Mutating an Antibody Fv Against a DUF4286 Family Protein

The target is a DUF4286 family protein from Sphingomonadaceae, or possibly one domain of it. Its site combines helical surface with neighboring loops. All structures and binding effects described here come from computer prediction, and none from laboratory measurement.

Target sequence: MASYILVVPSNAKPGQDEEYNRWYDDTHLGDLLAIPGVTKGRRFNADPASPSPPEANYLAIYEIEAEDGAEVLAELGRRAQAGEMEISPTLDTASARMMLYKAR

Starting antibody: VH: QVQLVQSGAEVKKPGSSVKVSCKASGGSSSIKAASWVRQAPGQGLEWMGGINLFYGTINYAQKFQGRVTITADESTSTAYMELSSLRSEDTAVYYCARGKEDTLNEGILDIWGQGTMVTVSS VL: DIQMTQSPSTLSASVGDRVTITCRASQSVRNLLAWYQQKPGKAPKLLIYKASTLQSGVPSRFSGSGSGTEFTLTISSLQPDDFATYYCQQYRDPPVTFGGGTKVEIK

Predicted structure:
């Protein structure tokens, strides 16, 4: 068993932040938390105090407990392809990244 | 306007391998997800496999498992498909196709390359 | 694997006709169904995804319907540009599978 974080910066499409945040908070976080091994999820805004510009205006961080974090990502991808995790049209997909870090 | 440009036609002997490239250009020319689909002369469409770089996943059709390798390089906007142990029945046009960008779904193929004819003959 | 069966395999029609093509899945694909148009010597072109969502730039005479195992592509008034082969495709589960195609020909 190992601990990971999944780091997901993204933006809304121009002018669509309200609907994007509603979808993210009301639907998307829950869809991620339903994946076996995902134990927590929290969202953050970019902060003007940041010394370097944040990669995006919004960030989600998920905590994962799993034997192999790649298996959690594979299940996430499967659910997304199968339409079990609806992606809002307000998401700027070009801005979105998904990065996995393993605890030292 | 995004285009997918594939490498040129190839003539191959049975037992050899072929590697077809697919480069996105124009517009916002990213490949985050791609599929390879082939079409034998006079036949329908056959999915070979796909890659999704956003989720870090690769899937192959069972028929090609062990003979096909799909890779992609997001930094160069290029996807590749290599098919080994070629047989005469592998003679087909090979298409790359991009997963629809705003869906992050490699199964929805919105932009297709021009196709690469691979002829396998003894 | 999910088998996709299209009917008819060939269809003769005149300009202005309403054309209906059907696609059946061996098991439910929910609404994760796409339609493609292919002309001879050309790559396929996406028409519809999510069973009924029209791809940008596709004429409104094309429409899709259905869910689960039964799907229909309709061309409300056939135009000369519409003589082509049409494929359905499920993307619910790998491997992605296509129907056998429906060739729409001039009557």
């Amino acid at each position: 068993m190992a601990s990971y974080i999944l780091v997901v910066p993204s933006n809304a499409k121009p002018g669509q932040d309200e609907e994007y945040n509603r979808w993210y908070d009301d639907t998307h976080l829950g869809d991620l938390l339903a994946i076996p091994g995902v134990t927590k999820g929290r969202r953050f805004n970019a902060d003007p105090a940041s010394p370097s510009p944040p990669e995006a205006n919004y960030l989600a961080i998920y905590e994962i407990e799993a034997e192999d974090g790649a298996e959690v990502l594979a299940e996430l991808g499967r659910r997304a392809q199968a339409g079990e995790m609806e992606i809002s049209p307000t998401l700027d997909t070009a801005s979105a990244r998904m990065m996995l870090y393993k605890a030292r | 306007q995004v285009q997918l440009v594939q490498s040129g036609a190839e003539v191959k002997k049975p037992g050899s391998s072929v590697k077809v490239s697919c480069k996105a250009s124009g517009g916002s020319s990213s490949i985050k997800a791609a599929s390879w689909v082939r079409q034998a002369p006079g036949q329908g469409l056959e999915w070979m496999g796909g890659i999704n770089l956003f989720y870090g996943t690769i899937n192959y059709a069972q028929k090609f498992q062990g003979r096909v390798t799909i890779t992609a390089d997001e930094s160069t906007s290029t996807a590749y498909m290599e098919l080994s142990s070629l047989r005469s029945e592998d003679t087909a046009v090979y298409y790359c196709a991009r997963g629809k960008e705003d869906t992050l779904n490699e199964g929805i193929l919105d932009i297709w390359g021009q196709g690469t004819m691979v002829t396998v003959s003894s | 694997d999910i088998q996709m069966t299209q009917s008819p395999s060939t269809l003769s029609a005149s300009v202005g006709d309403r054309v209906t093509i059907t696609c059946r899945a061996s098991q439910s694909v929910r609404n994760l169904l796409a339609w493609y148009q292919q002309k001879p010597g050309k790559a396929p072109k996406l028409l519809i995804y999510k069973a009924s969502t029209l791809q940008s730039g596709v004429p409104s005479r094309f429409s899709g319907s259905g869910s689960g195992t039964e799907f229909t592509l309709t061309i409300s008034s056939l135009q000369p540009d519409d003589f082509a082969t049409y494929y359905c495709q499920q993307y619910r589960d790998p491997p992605v599978t296509f129907g056998g195609g429906t060739k729409v020909e001039i009557k």

Antibody residues carry the prefix H: (heavy chain) or L: (light chain), while target residues have none. Numbering runs sequentially along each chain. At the outset, CDR-H2 lies against Ala74, Leu76, Gly77, Ala80 and the Ala96–Met98 loop. CDR-H3 reaches Gln81 and Thr93, and the light chain meets Gln81–Gly83 and Glu86. Each step mutates the current lead, initially this antibody, and is judged against it.

Step 1. H:F54I gives a large predicted loss. In CDR-H2, H:Phe54 packs against Ala96, Arg97 and Met98, and with isoleucine the model cannot place the antibody reliably. A smaller, branched side chain probably cannot cover this loop as a flat ring does.

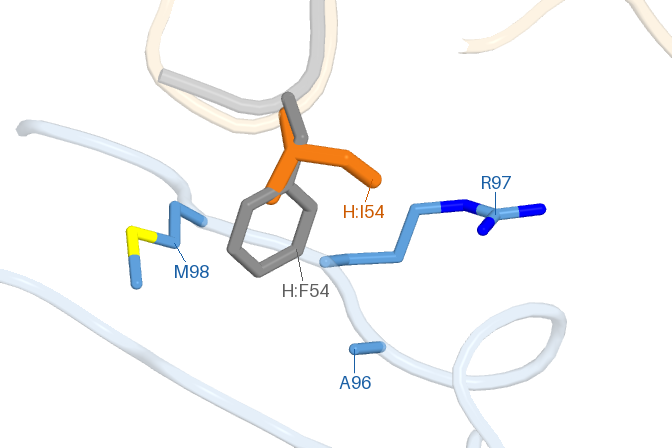
H:F54I beside Ala96, Arg97 and Met98, with the old side chain gray, the new one orange and target residues blue. These views use one predicted model apiece and draw its polar contacts as dashes; the text follows the consensus of the predictions, so the two can differ.

Step 2. Combining H:K32V, H:F54I and H:E101Q also brings a large predicted loss. H:Lys32 in CDR-H1 grazes Thr93, Ala94 and Ala96, and H:Glu101 in CDR-H3 hydrogen-bonds to Thr93 through its own backbone. The variant has no dependable pose, but H:F54I does that alone, so little is learned about its companions.

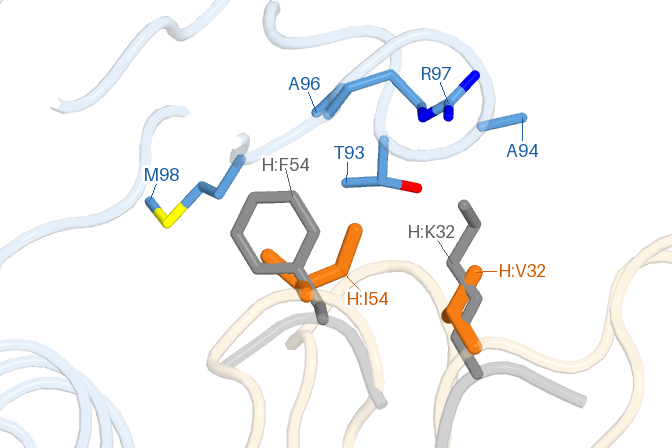
H:F54I and H:K32V near Thr93, Ala94 and Ala96–Met98.

Step 3. L:R92H produces a predicted loss. At this CDR-L3 position, arginine and histidine both make only marginal contact with Gln81 and Ala82, so the contacts do not explain the difference.

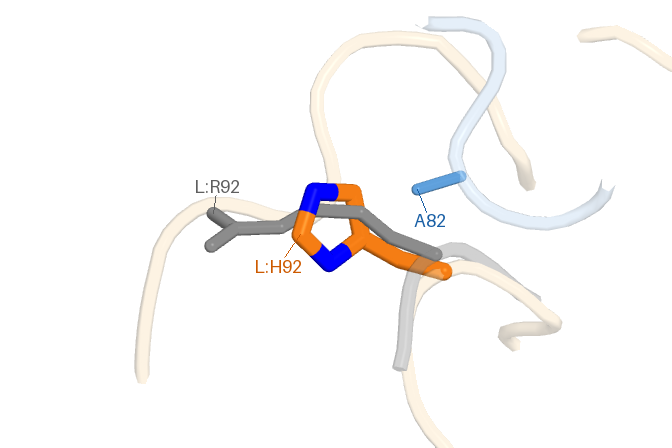
L:R92H beside Ala82.

Step 4. With L:L32E, the predicted loss is large. L:Leu32 in CDR-L1 rests on Ala82 and Gly83, whereas the glutamate variant finds no convincing placement. Burying a carboxylate against these small, uncharged residues is likely to be costly.

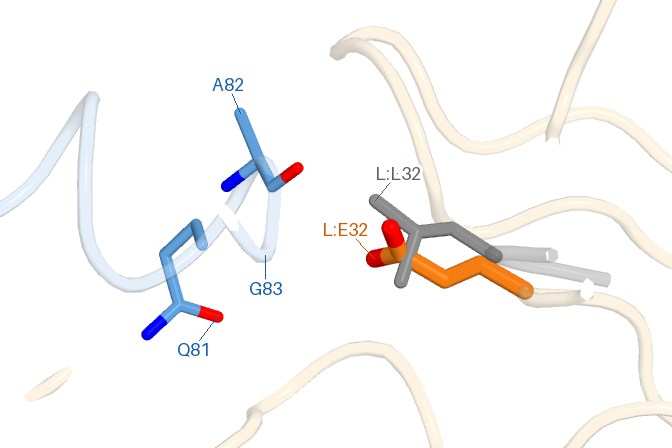
L:L32E beside Gln81, Ala82 and Gly83.

Step 5. H:K32R yields a predicted gain and becomes the current lead. Where lysine only brushes the target, arginine hydrogen-bonds to the backbone of Thr93 and Ala96. The charge is unchanged, so the benefit probably comes from the reach and shape of the guanidinium group, which suits exposed backbone carbonyls.

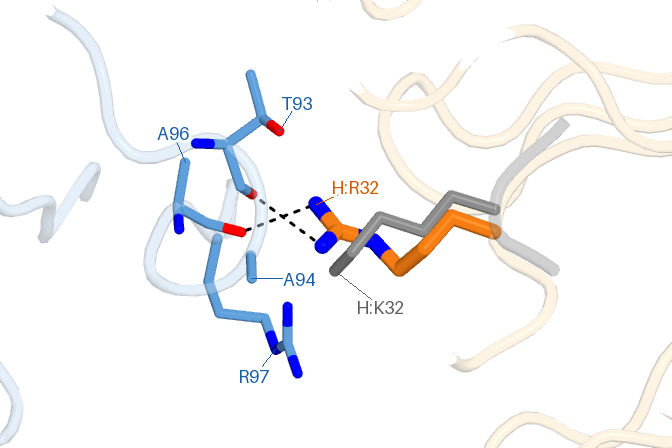
H:K32R with Thr93, Ala94, Ala96 and Arg97.

Step 6. H:R32N, H:F54D and H:L104P together cause a large predicted loss. They remove the arginine's hydrogen bonding, the ring on Ala96–Met98 and the CDR-H3 leucine that packs on Thr93. No reliable pose remains, and any of these changes could be responsible.

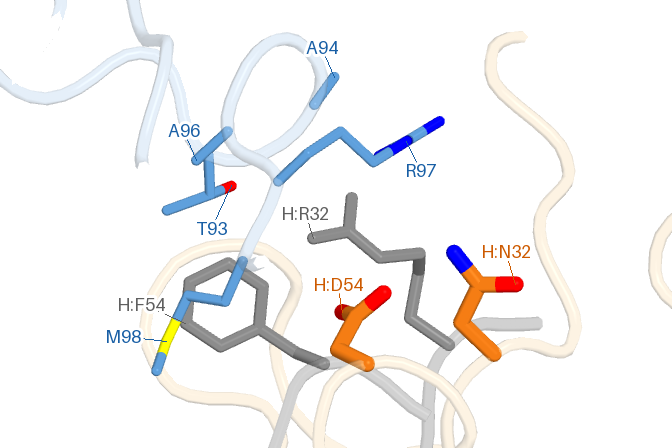
H:F54D and H:R32N near Thr93, Ala94 and Ala96–Met98, with the variant laid onto the earlier design's pose.

Step 7. For H:Y55L, H:N105F and L:R30K, the result is a large predicted loss. In the current lead, H:Tyr55 of CDR-H2 covers Leu76, Gly77, Ala80 and Met98. H:Asn105 of CDR-H3 hydrogen-bonds to the Gln81 backbone, and L:Arg30 of CDR-L1 to that of Ala82. The variant's position is uncertain, and lost packing cannot be separated from lost hydrogen bonding.

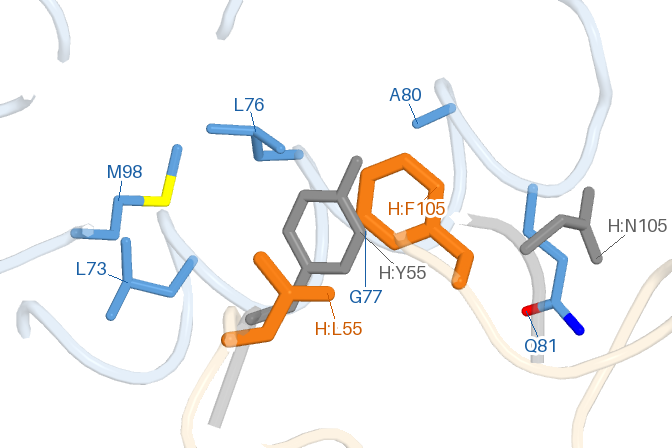
H:Y55L and H:N105F among Leu73, Leu76, Gly77, Ala80, Gln81 and Met98.

Step 8. H:Y55F, H:D102N and L:R30F likewise give a large predicted loss, with no trustworthy pose. Position H:55 keeps its ring but loses its hydroxyl, H:102 loses its charge at the edge of Thr93, and the side chain at L:30 can no longer donate hydrogen bonds. The result does not show that the hydroxyl itself matters.

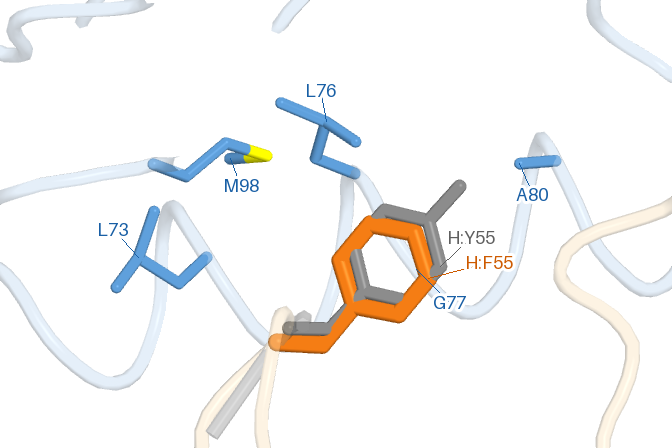
H:Y55F near Leu73, Leu76, Gly77, Ala80 and Met98, with the variant laid onto the earlier design's pose.

Step 9. A large predicted loss follows H:R32M. Methionine merely grazes Arg97, and the hydrogen bonds to Thr93 and Ala96 disappear. A long side chain seems insufficient here without a suitable donor at its tip.

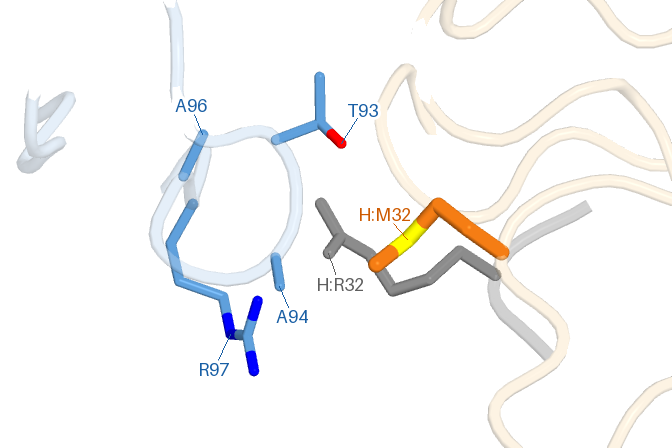
H:R32M with Thr93, Ala94, Ala96 and Arg97.

Step 10. H:D102T leads to a predicted loss. Threonine, like aspartate, only skims Thr93. The aspartate may help shape CDR-H3, but the contacts supply no explanation.

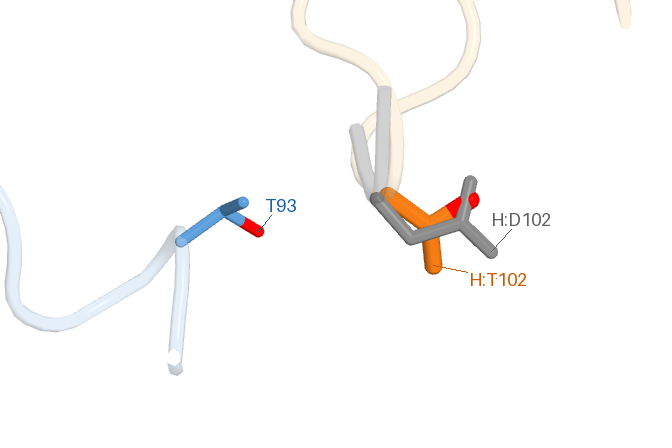
H:D102T beside Thr93.

Step 11. The set H:R32Q, H:G107D and L:R30K incurs a large predicted loss. Glutamine at H:32 and lysine at L:30 make only glancing contact, forfeiting the arginines' hydrogen bonds to the target backbone. H:Asp107 stays at the fringe of Gln81, as glycine does, while nearby H:Asn105 loses its bond to that residue. Polar contacts thus weaken in several loops, and no single mutation can be blamed.

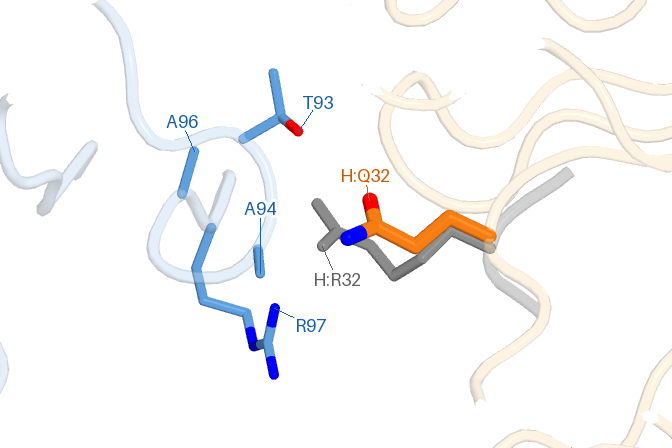
H:R32Q with Thr93, Ala94, Ala96 and Arg97.

Step 12. H:Y55L, L:R30Q and L:L32I add up to a large predicted loss. They replace the ring against the Leu76 helix and alter both hydrogen bonding and packing at Ala82. The model settles on no clear pose, which leaves their separate effects unknown.

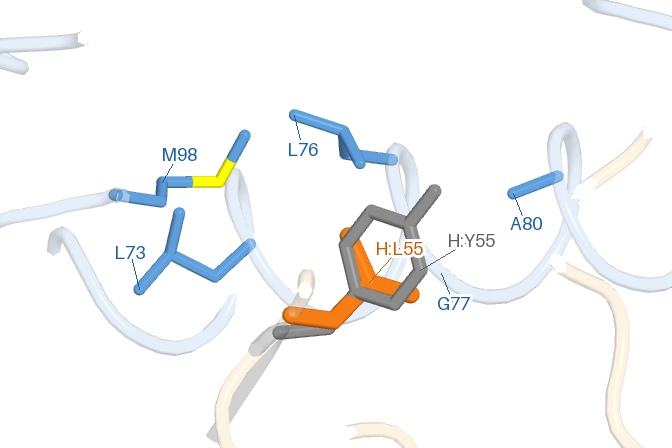
H:Y55L near Leu73, Leu76, Gly77, Ala80 and Met98.

Step 13. H:R32I results in a large predicted loss. Short and nonpolar, isoleucine retains only a faint contact with Thr93. Like methionine, it points to arginine's bonds with Thr93 and Ala96 as the value of this position.

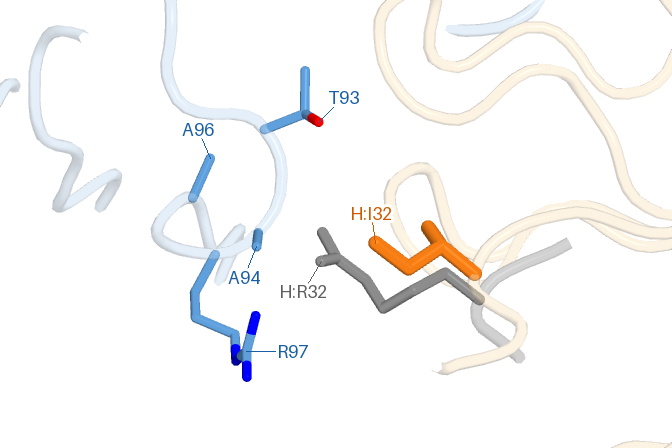
H:R32I with Thr93, Ala94, Ala96 and Arg97.

Step 14. H:E101K shows a predicted loss. The hydrogen bond to Thr93 survives, since it uses the antibody's backbone. The reversed charge may be unfavorable near H:Arg32, although the contacts do not establish this.

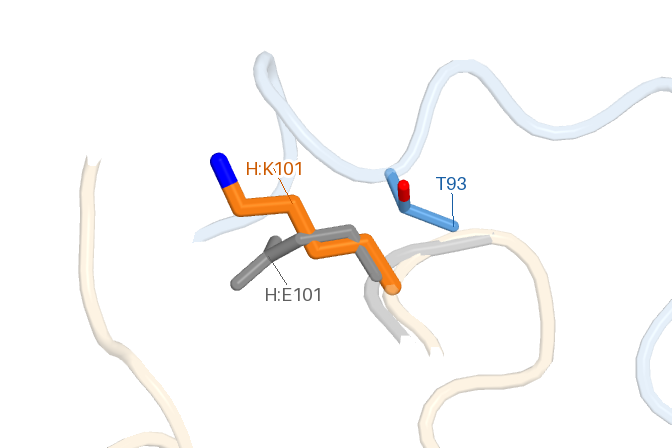
H:E101K beside Thr93.

Step 15. L:L32I leaves predicted binding essentially unchanged, and the current lead keeps leucine. Isoleucine packs on Ala82 as leucine does, and L:Arg92 now packs there too. Read with step 4, this suggests that aliphatic character matters more than exact branching, and that the loss in step 12 owes more to the other mutations.

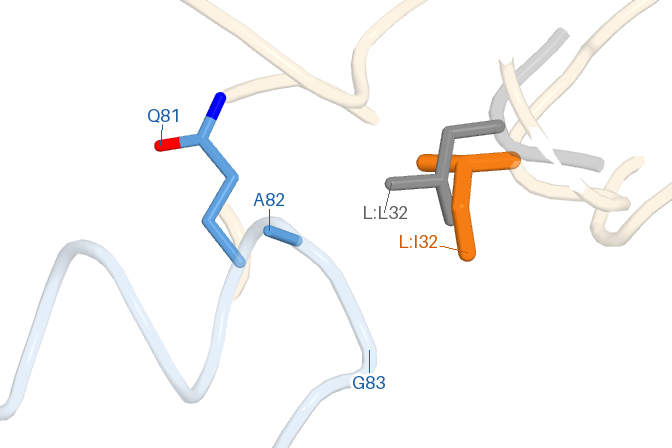
L:L32I beside Gln81, Ala82 and Gly83.

Step 16. Together, H:R32P, L:L32F and L:Y91I produce a large predicted loss. Proline cannot make arginine's hydrogen bonds, phenylalanine adds bulk at Ala82, and isoleucine replaces a CDR-L3 tyrosine that scarcely meets Gln81. No credible pose emerges. Losing H:Arg32 could suffice, so the light-chain mutations cannot be judged.

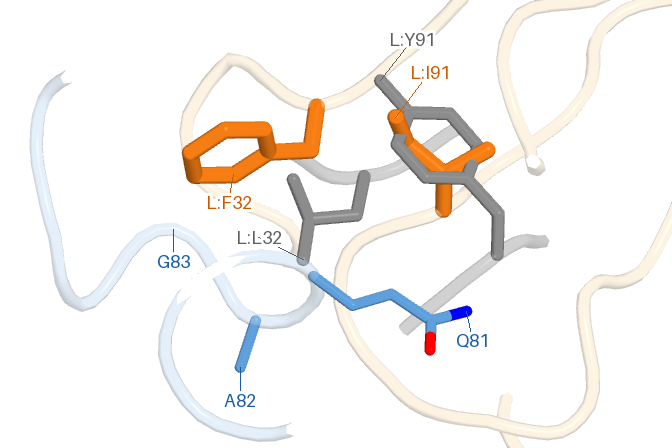
L:L32F and L:Y91I near Gln81, Ala82 and Gly83.

Step 17. L:Y91S brings a predicted gain and is carried forward in the current lead. In place of tyrosine's marginal contact, L:Ser91 hydrogen-bonds to Gln81 through its own backbone, and L:Arg92 packs on Ala82. Removing the bulky ring plausibly lets CDR-L3 settle closer to the helix.

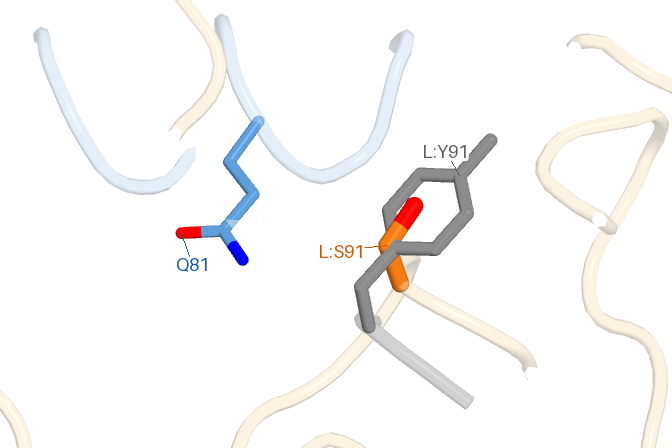
L:Y91S beside Gln81.

Step 18. H:T103D, H:L104I and L:R30K give a predicted gain, and all enter the current lead. H:Asp103 hydrogen-bonds to Thr93, where threonine has no steady contact. Position H:104 trades packing on Thr93 for a bond from its backbone to Gln81, and the H:Glu106 backbone also bonds to Gln81, although H:Tyr55 loses its packing on Ala80. L:Arg30 by now only brushes Ala82, Gly83 and Glu84, and lysine does the same. The contacts suggest a better-seated CDR-H3, but no mutation is tested separately.

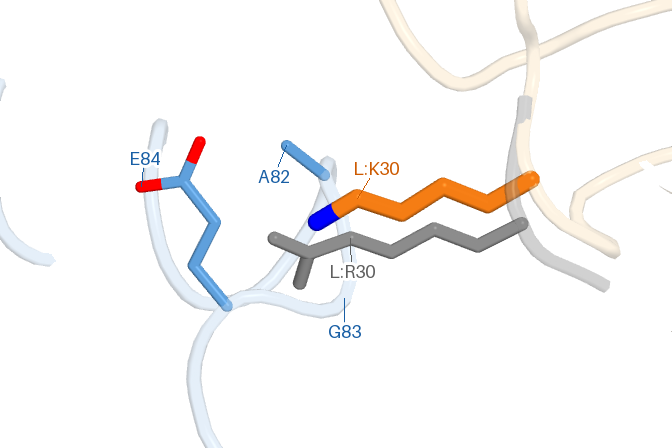
L:R30K beside Ala82, Gly83 and Glu84.

The best design overall carries H:K32R, H:T103D, H:L104I, L:R30K and L:Y91S. It shows a large predicted gain over the starting antibody, and its interface is modelled with confidence.

Final antibody: VH: QVQLVQSGAEVKKPGSSVKVSCKASGGSSSIRAASWVRQAPGQGLEWMGGINLFYGTINYAQKFQGRVTITADESTSTAYMELSSLRSEDTAVYYCARGKEDDINEGILDIWGQGTMVTVSS VL: DIQMTQSPSTLSASVGDRVTITCRASQSVKNLLAWYQQKPGKAPKLLIYKASTLQSGVPSRFSGSGSGTEFTLTISSLQPDDFATYYCQQSRDPPVTFGGGTKVEIK

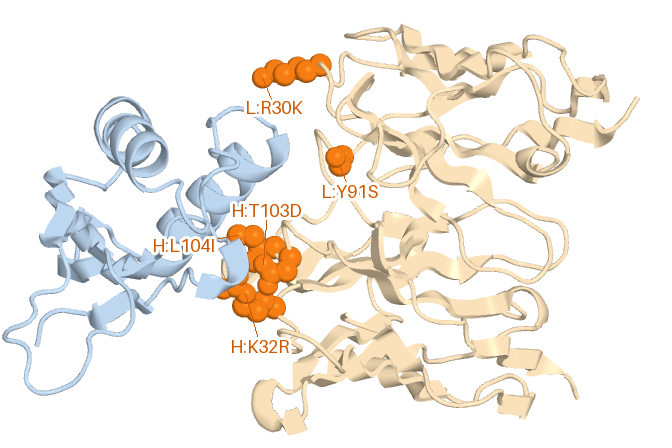
The final complex, with the target pale blue, the antibody pale orange and side chains that differ from the start as orange spheres.

For this target, the predictions favor hydrogen bonding around Thr93 and Gln81, supported by nonpolar packing. Arginine is preferred at H:32, where it reaches the backbone of Thr93 and Ala96 despite the like charge of nearby Arg97. Phenylalanine at H:54 covers Ala96–Met98. Tyrosine at H:55 covers Leu76, Gly77 and Met98, though it is never mutated alone, and H:Thr57 rests on Ala74. Near Thr93, the favored design has acidic residues at H:101–103, while the backbone of H:104 and H:106 engages Gln81. Around Gln81 and Ala82, the predictions favor leucine or isoleucine at L:32, a small serine at L:91 and arginine at L:92. They weigh against nonpolar side chains at H:32, loss of the ring at H:54, a negative charge at L:32 and a positive one at H:101.